What a flavobacterial DUF1801 protein asks of a nanobody, one edit at a time

Our target today is a DUF1801 domain-containing protein from Flavobacteriaceae, and the sequence I show may be one domain of it. The binder is a nanobody, a single antibody domain that makes most of its contacts through three loops, CDR1, CDR2 and CDR3. Here are the two chains, each numbered sequentially from its first residue.

Target sequence: MVNHQSKIYEQLLKISDEQKQQDCFTLLDLMAEITGEEPKLWHGQMIGFGSYSYKYNSGREGEWFLTGFCPRKNNLVIYIVAGFKAYDEILADFGVYKTGSSCLYINALKDIKMDKLKLLIEKSVQHMRTKYNIKV

Starting nanobody sequence: QVQLVQSGGGLVQAGGSLRLSCAASVRLDDLFFVGWYRQAPGKQRELVADISFDGYKLYADSGKGRFTISRDNAKNTVYLQMNRLKPEDTAVYYCHAGLGGFLGEEAWGQGTQVTVSS

Folding the sequences together gives this model.
């Protein structure tokens, strides 16, 4: 059995940028608080919390996390799995960020509103739990 | 609506190579995964390989070590390089994409024939 917390701490402690390292530990604590889940290492680099099961008509199936983050060389990725189309009000005065389909890209937590980030993660996790009938 | 346009394929001798291409009508970052299934006559459709939005690659055992999946985000295109082809690789190959957990939708290309002669 892989000890996910130990591996995650090892990977985060290797981050040379002290602000990014601190931001990652802040996200670790925040997402654990929001989800009530322990972090797990996904695909060797993404730190994810909780899980849901998916199955497409093709038979393609698996598990994915409810939320998570990944430190990258030039930014920090926060995974808002439910996407962004329902959250325009939260994002209106959010700070400096970019979005993809389910990814929120930031340079540092100081560049965004932490209360709004918490709300965004909470709503995304709640939506996914409801959609996939996940009991806490 | 996501469209997947396939190219490549054809007839090749055993031991040869082919590269399949699949161009998406949206950015690849908007897809949860994209890749290929194949279906030989009288067989069930089976996964060959796919690549997720974060770059993680999944390979079926049948092509592992011979097939390589890759993507070019600038062209919204995913490639399957198939080397050392065998007659049992003969099938119709279908590009396939998942649209993400929120929607749970998927898209299919129209298929391309790959025929490997001995």
């Amino acid at each position: 059995m892989v000890n996910h917390q130990s591996k995650i701490y090892e990977q985060l402690l290797k981050i040379s940028d002290e602000q990014k390292q601190q931001d990652c530990f802040t996200l670790l604590d925040l997402m654990a608080e929001i989800t009530g889940e322990e972090p797990k290492l996904w695909h060797g680099q993404m730190i994810g919390f909780g899980s849901y099961s998916y199955k497409y008509n093709s038979g393609r199936e698996g598990e994915w996390f409810l939320t998570g983050f990944c430190p990258r060389k030039n930014n920090l990725v926060i995974y808002i799995v439910a996407g962004f189309k329902a959250y325009d009000e939260i994002l209106a005065d959010f700070g400096v960020y970019k979005t993809g389909s389910s990814c929120l890209y930031i340079n540092a937590l100081k560049d965004i509103k932490m209360d709004k980030l918490k709300l965004l993660i909470e709503k995304s996790v709640q939506h996914m739990r409801t959609k996939y009938n996940i009991k806490v | 609506q996501v469209q997947l346009v396939q190219s490549g394929g054809g007839l090749v001798q055993a031991g040869g190579s082919l590269r399949l291409s699949c161009a998406a009508s949206v950015r690849l970052d908007d897809l949860f995964f994209v890749g290929w299934y194949r279906q030989a006559p009288g067989k069930q459709r089976e996964l060959v390989a796919d690549i997720s939005f974060d770059g993680y690659k999944l390979y079926a055992d049948s092509g592992k070590g011979r097939f390589t999946i890759s993507r070019d985000n600038a062209k919204n295109t995913v490639y399957l390089q198939m080397n050392r082809l065998k007659p049992e690789d003969t099938a119709v190959y279908y590009c396939h994409a998942g649209l993400g957990g929120f929607l749970g939708e998927e898209a299919w290309g129209q298929g391309t024939q790959v025929t490997v002669s001995s």

The site on the target is largely a strand surface rich in aromatics: Y52, Y54, Y56 and W64, with the positively charged R60 among them. H43 and M46 lie on the CDR2 side. Loops contribute N57 and S58, V81 to G83, and S101 and S102, while a helix brings M128, K131 and Y132.

The starting nanobody meets this surface with all three loops. In CDR1, F32 and F33 lie against the target's aromatics. In CDR2, D50 forms a salt bridge with the target's R60, F53 rests on W64 and Y79, and D54 hydrogen-bonds to H43, which Y56 of the binder also touches. In CDR3, F102 reaches K85 and H127, and E106 hydrogen-bonds around N57 and S58.

We change one residue at a time, always on the best design so far, which I call the reference. Everything here, structures and outcomes alike, is computed: what you hear is a forecast of how binding changes, not a laboratory measurement.

The first mutant is G104P, in CDR3. Predicted binding is improved, and G104P becomes the reference. The glycine hardly meets the target, whereas P104 packs against the target's Y56. Elsewhere, the binder's F102 trades K85 for M128 and K131, and D30 gains a hydrogen bond to the backbone of S101. A likely reason is the extra nonpolar surface that proline offers an aromatic neighbor.

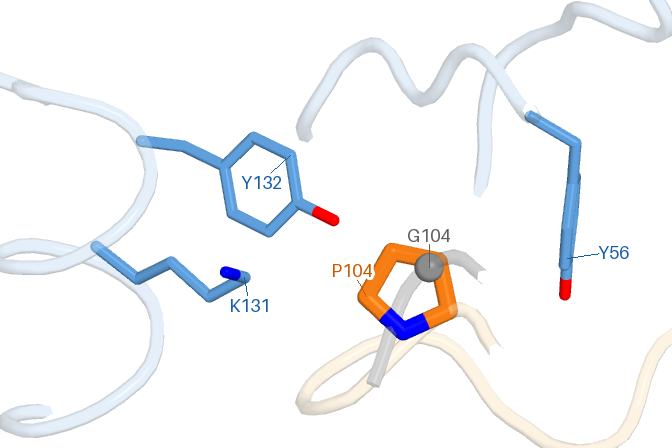
G104P in close-up, with the old side chain in gray, the new one in orange, and the target's Y56, K131 and Y132 in blue. Only one of the repeated predictions is pictured each time, with dashes for its possible hydrogen bonds; a bond that most other predictions lack is treated as absent in the text.

Next comes F102K, also in CDR3. The calculation disfavors it heavily, so the reference stays. F102 sits against the target's A82, H127, M128 and K131, and its backbone hydrogen-bonds to K131. With lysine there, the model no longer settles on a placement it can trust, so there are no new contacts to read. Presumably a positive charge is a poor guest beside the target's own K131, and the aromatic surface is gone too.

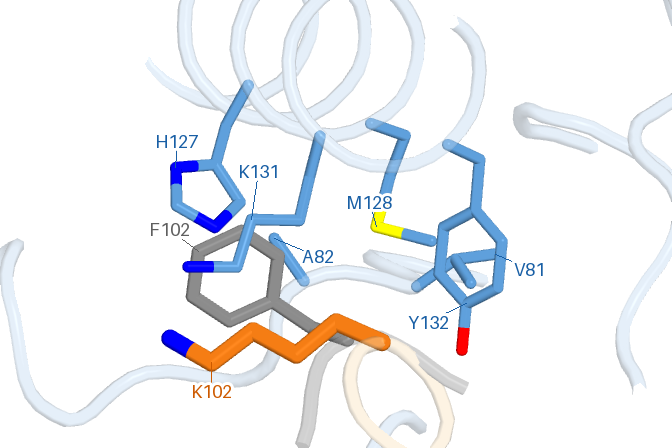
F102K in close-up, with the target's V81, A82, H127, M128, K131 and Y132.

Back to position 104, with P104D. Predicted binding is essentially unchanged, and the reference keeps its proline. D104 gives up the packing on the target's Y56 and forms a salt bridge with K131 instead. Meanwhile F102 loses its contacts with A82, H127 and M128, though the backbone of L103 gains a hydrogen bond to Y56. The new charge pairing may simply be paid for by the lost packing.

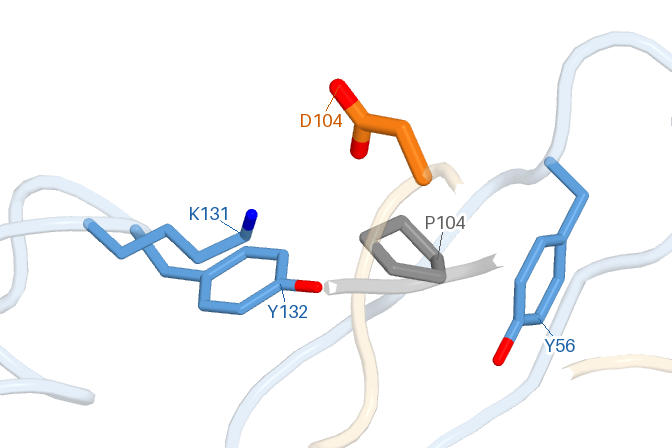
P104D in close-up, with the target's Y56, K131 and Y132.

Now E106T, at the far end of CDR3. This edit is predicted to be harmless, no better and no worse, and it is not carried forward. E106 packs on the target's Y56, N57 and S58, and its side chain hydrogen-bonds to S58 and to the backbone of N57 and S58. T106 keeps only the packing on Y56. P104 loses its own packing there, but its backbone picks up a hydrogen bond with the backbone of N57, which may offset part of the loss.

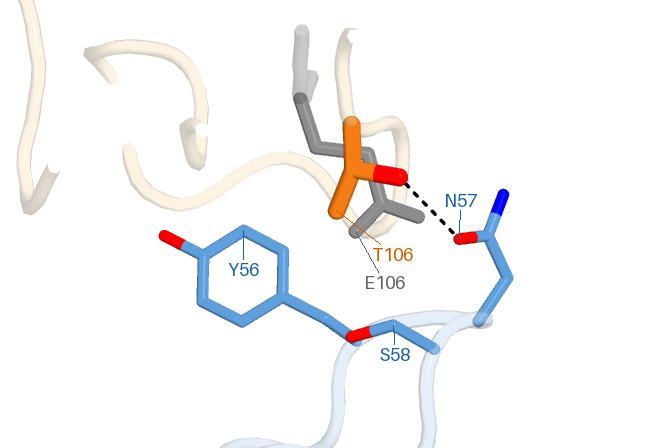
E106T in close-up, with the target's Y56, N57 and S58.

The same position again, with E106N. Here predicted binding is reduced, and the reference stays. N106 also keeps the target's Y56 and loses the hydrogen bonds to N57 and S58, and this time no compensating contact appears. That may be the difference from threonine, but the contacts of the two mutants are too alike to settle it.

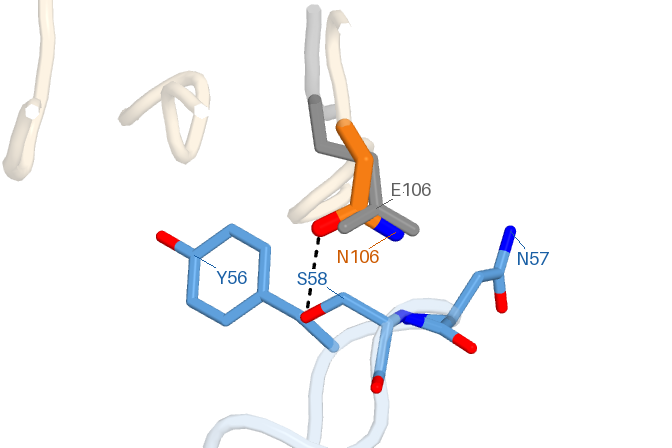
E106N in close-up, with the target's Y56, N57 and S58.

We move to CDR2 with D54H. The modelled interface deteriorates, and the edit is dropped. D54 hydrogen-bonds to the target's H43 and packs on H43 and M46; H54 retains only M46. The plain inference is that the acid's polar partnership with H43 matters, and that histidine doesn't replace it.

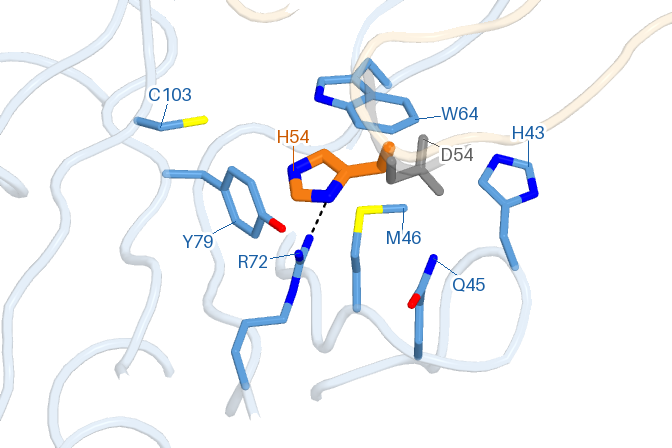
D54H in close-up, with the target's H43, Q45, M46, W64, R72, Y79 and C103.

In CDR3 again, the mutant is G101L. It is favored by the calculation and becomes the new reference, now carrying P104 and L101. The glycine offers the target only a backbone hydrogen bond to Y132. L101 packs on W64, V81 and S102, with its backbone now bonded to Y52, while the backbone of F102 takes over Y132. A greasy side chain beside tryptophan and valine is a sensible source of the gain.

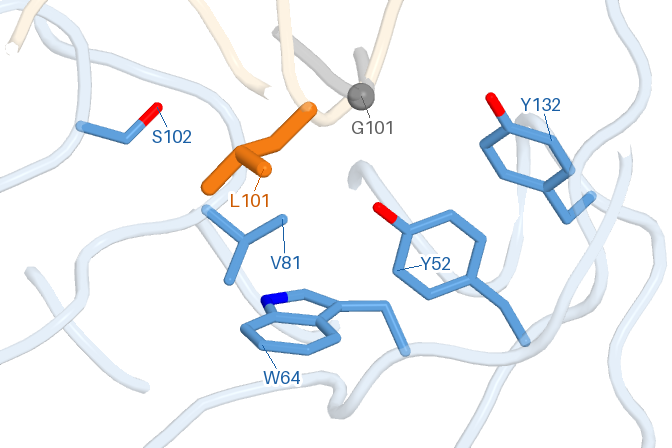
G101L in close-up, with the target's Y52, W64, V81, S102 and Y132.

D50K, in CDR2, reverses a charge. It is computed to be strongly unfavorable, and the reference holds. D50 makes a salt bridge with the target's R60. Lysine would bring positive toward positive, and the model finds no placement worth trusting. Repulsion, on top of the lost salt bridge, is the natural inference.

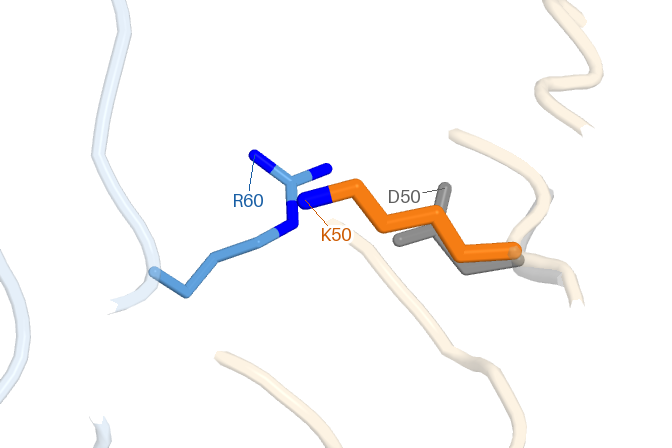
D50K in close-up, with the mutant laid onto the earlier design's pose, and the target's R60.

Position 101 returns with L101D. Predicted binding is reduced, and leucine stays. D101 has only glancing contact with the target's Y52, M128, K131 and Y132, and the packing on W64, V81 and S102 disappears. F102 also loses M128, K131 and its backbone hydrogen bond to Y132. A charged side chain probably suits this largely nonpolar patch poorly.

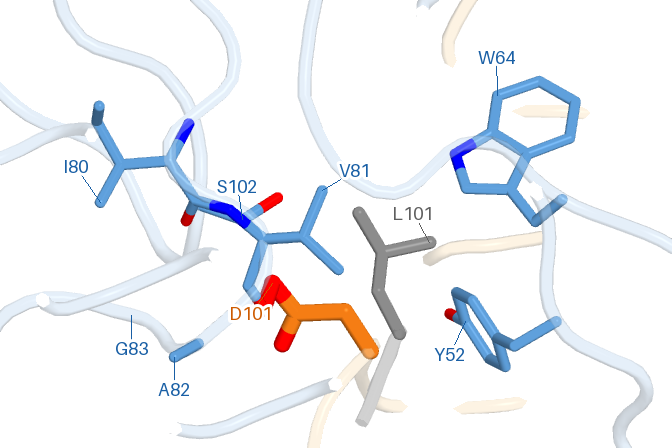
L101D in close-up, with the target's Y52, W64, I80, V81, A82, G83 and S102.

One hydroxyl is all that F102Y adds. The calculation sees no real change, and the reference keeps phenylalanine. Y102 holds the packing on the target's A82, M128 and K131 and the backbone hydrogen bond to Y132, then adds packing and a hydrogen bond to H127. The extra bond brings no predicted gain, and the contacts don't say why. An aromatic ring is what the two versions share.

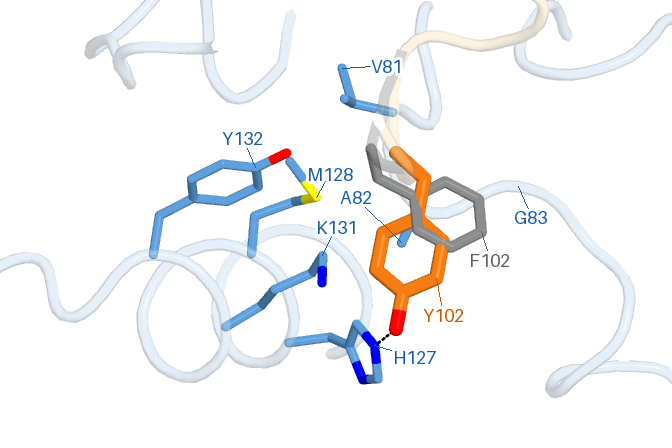
F102Y in close-up, with the target's V81, A82, G83, H127, M128, K131 and Y132.

Y56G strips a side chain from CDR2. The modelled interface deteriorates badly, and the edit is rejected. The binder's Y56 packs on the target's H43, and glycine keeps no steady contact. The disturbance spreads: L101 loses W64 and V81, and F102 loses K131, despite a few new contacts elsewhere. Losing a large aromatic side chain likely matters here, though one contact with H43 seems little to explain so large a drop.

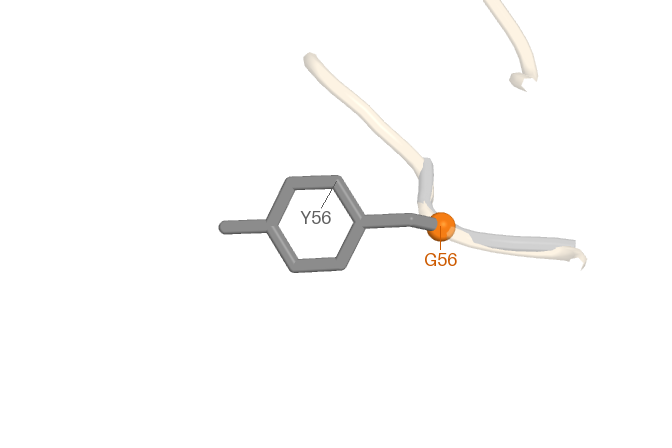
Y56G in close-up, with the old binder laid onto the new pose; no target residue is close enough to be drawn.

Next, D54L. It is predicted to be very harmful, and aspartate remains. L54 still packs on the target's H43 and M46, so what vanishes locally is the hydrogen bond to H43. At a distance, F53 loses Y79 and E106 loses its side-chain hydrogen bond to S58. Since packing is preserved at position 54, polarity looks like the missing ingredient.

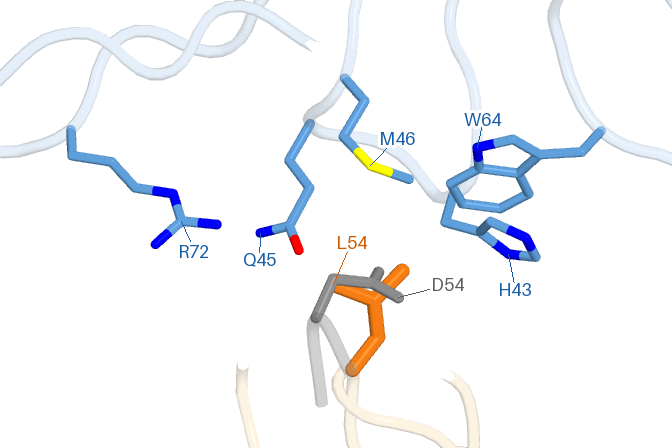
D54L in close-up, with the target's H43, Q45, M46, W64 and R72.

Y56A asks whether a small side chain will do in CDR2. Predicted binding is greatly reduced, and the reference stands. A56 only grazes the target's H43, where tyrosine packs firmly. As with glycine, the missing bulk is the likely problem.

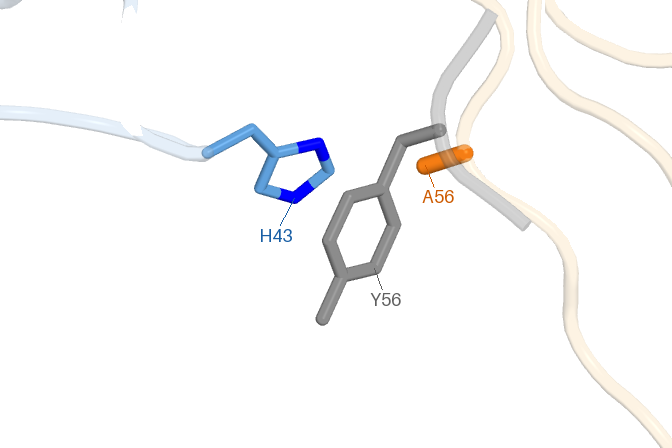
Y56A in close-up, with the target's H43.

In CDR1, the mutant is F32Y. The calculation disfavors it strongly, so phenylalanine stays. Y32 gains a hydrogen bond to the target's Y54 and keeps packing on Y54 and Y56, but it loses W64, and nearby F53 loses M46. Perhaps the added polarity sits badly among these aromatics, though the contact changes look modest for such a large penalty.

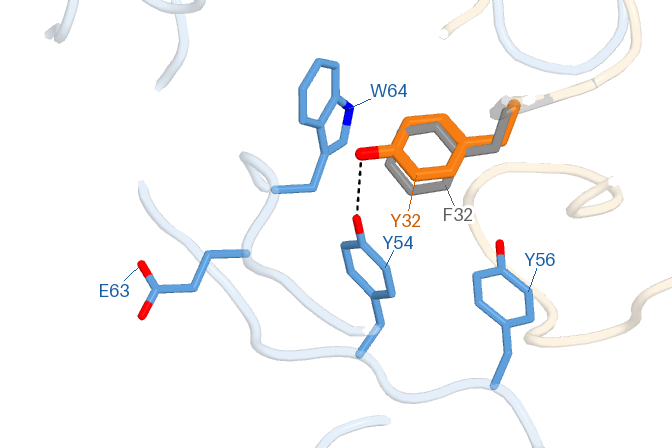
F32Y in close-up, with the target's Y54, Y56, E63 and W64.

G100M, in CDR3, comes next. The modelled interface improves, and M100 joins L101 and P104 in the reference. The glycine's backbone hydrogen bond to the target's Y56 passes to the backbone of L99, while M100 packs on S102. D30 gains a hydrogen bond to S101. L101 exchanges V81 and S102 for packing on Y52, and its backbone bond to Y52 is lost. Added side-chain surface may help, but with so many contacts rearranging, the cause is uncertain.

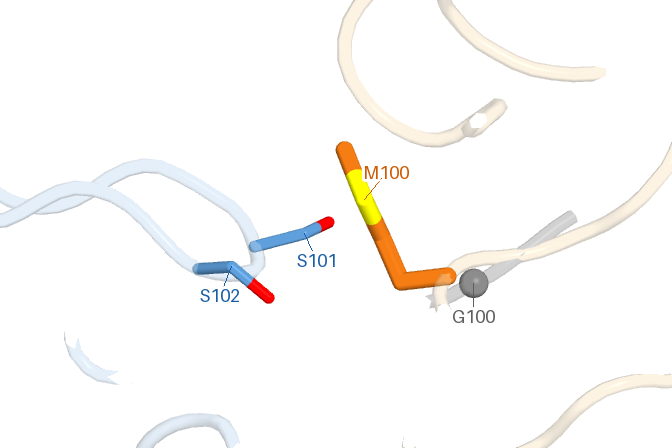
G100M in close-up, with the target's S101 and S102.

Another CDR3 glycine changes in G98Y. This one is computed to be highly unfavorable, and the glycine is kept. Y98 does pack on the target's Y56, but the whole pose shifts. D30 loses S101, the backbone of L99 loses Y56, and F102 loses G83. A side chain this large probably doesn't fit here without moving the binder.

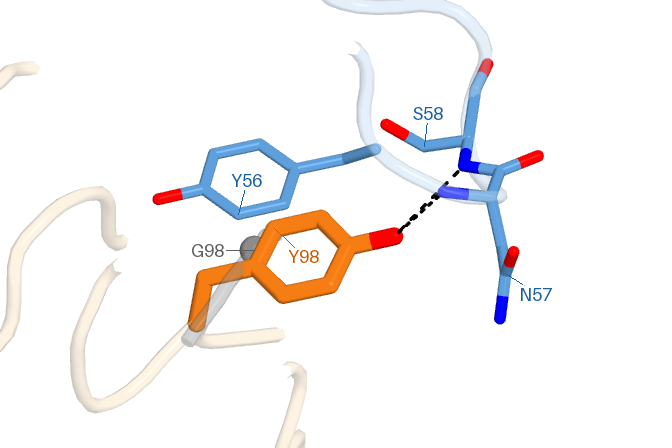
G98Y in close-up, with the target's Y56, N57 and S58.

Y56K gives CDR2 a long, charged side chain. Predicted binding falls sharply, and tyrosine stays. K56 finds no steady partner on the target, and the pose shifts again: F53 swaps Y79 for H43, D54 loses M46, and L101 loses Y52. Length alone evidently doesn't replace the aromatic ring in the model.

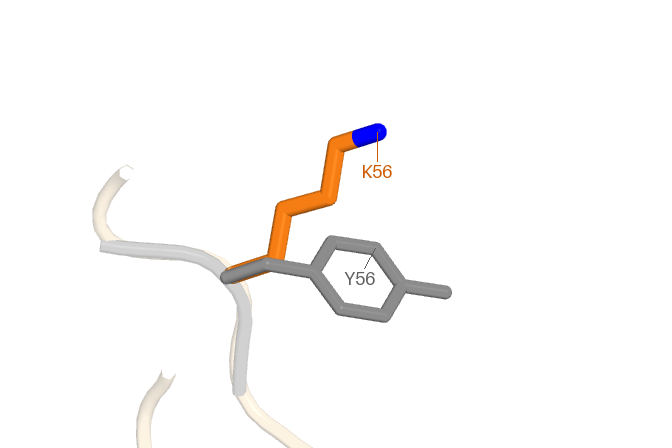
Y56K in close-up, with the old binder laid onto the new pose; no target residue is close enough to be drawn.

Finally, L101P. Predicted binding is reduced, and leucine stays. In the current reference, L101 packs on the target's Y52, Y54, Y56 and W64, with its backbone bonded to Y132. P101 keeps all of that except Y56, and F102 even gains M128. The smaller nonpolar side chain may cover less, but the contacts explain the drop only in part.

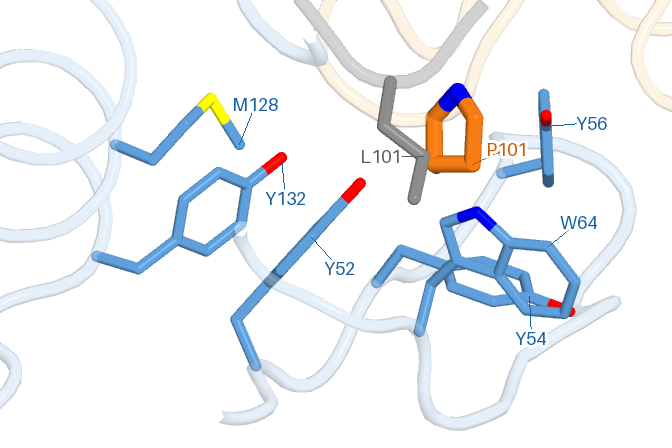
L101P in close-up, with the target's Y52, Y54, Y56, W64, M128 and Y132.

So the best design is the G100M mutant, which carries G104P, G101L and G100M together. Its predicted binding is far better than that of the starting nanobody.

Final nanobody sequence: QVQLVQSGGGLVQAGGSLRLSCAASVRLDDLFFVGWYRQAPGKQRELVADISFDGYKLYADSGKGRFTISRDNAKNTVYLQMNRLKPEDTAVYYCHAGLMLFLPEEAWGQGTQVTVSS

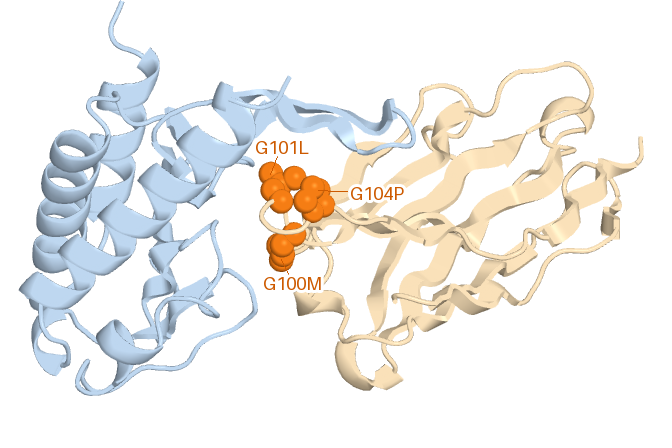
The whole final complex, with the target in pale blue, the binder in pale orange, and the side chains that differ from the start as orange spheres.

What does this target want from a binder? The predictions favor an acid at position 50, facing the target's R60; lysine there is heavily disfavored. They favor aspartate at 54, where both histidine and leucine lose the hydrogen bond to H43. At 56 they favor tyrosine over glycine, alanine and lysine, and at 32 phenylalanine over even its close relative tyrosine.

In CDR3, the predictions favor leucine at 101, against the aromatic strand surface; glycine, aspartate and proline all do less well. Position 102 wants an aromatic ring, with phenylalanine and tyrosine about equal and lysine very poor. At 100, methionine is preferred to glycine, for reasons the contacts leave open. At 104, proline improves on glycine, and aspartate matches proline by pairing with K131. At 106, glutamate and threonine are about equal, while asparagine is worse. Position 98 is best left as glycine rather than filled with tyrosine.

The general advice, then, is to cover the target's aromatic patch with nonpolar side chains, keep acids facing R60 and H43, and avoid placing lysine near R60 or K131. Be wary, too, of judging an edit by its new contacts alone: several mutants here gain a contact and are still predicted to bind no better, or worse.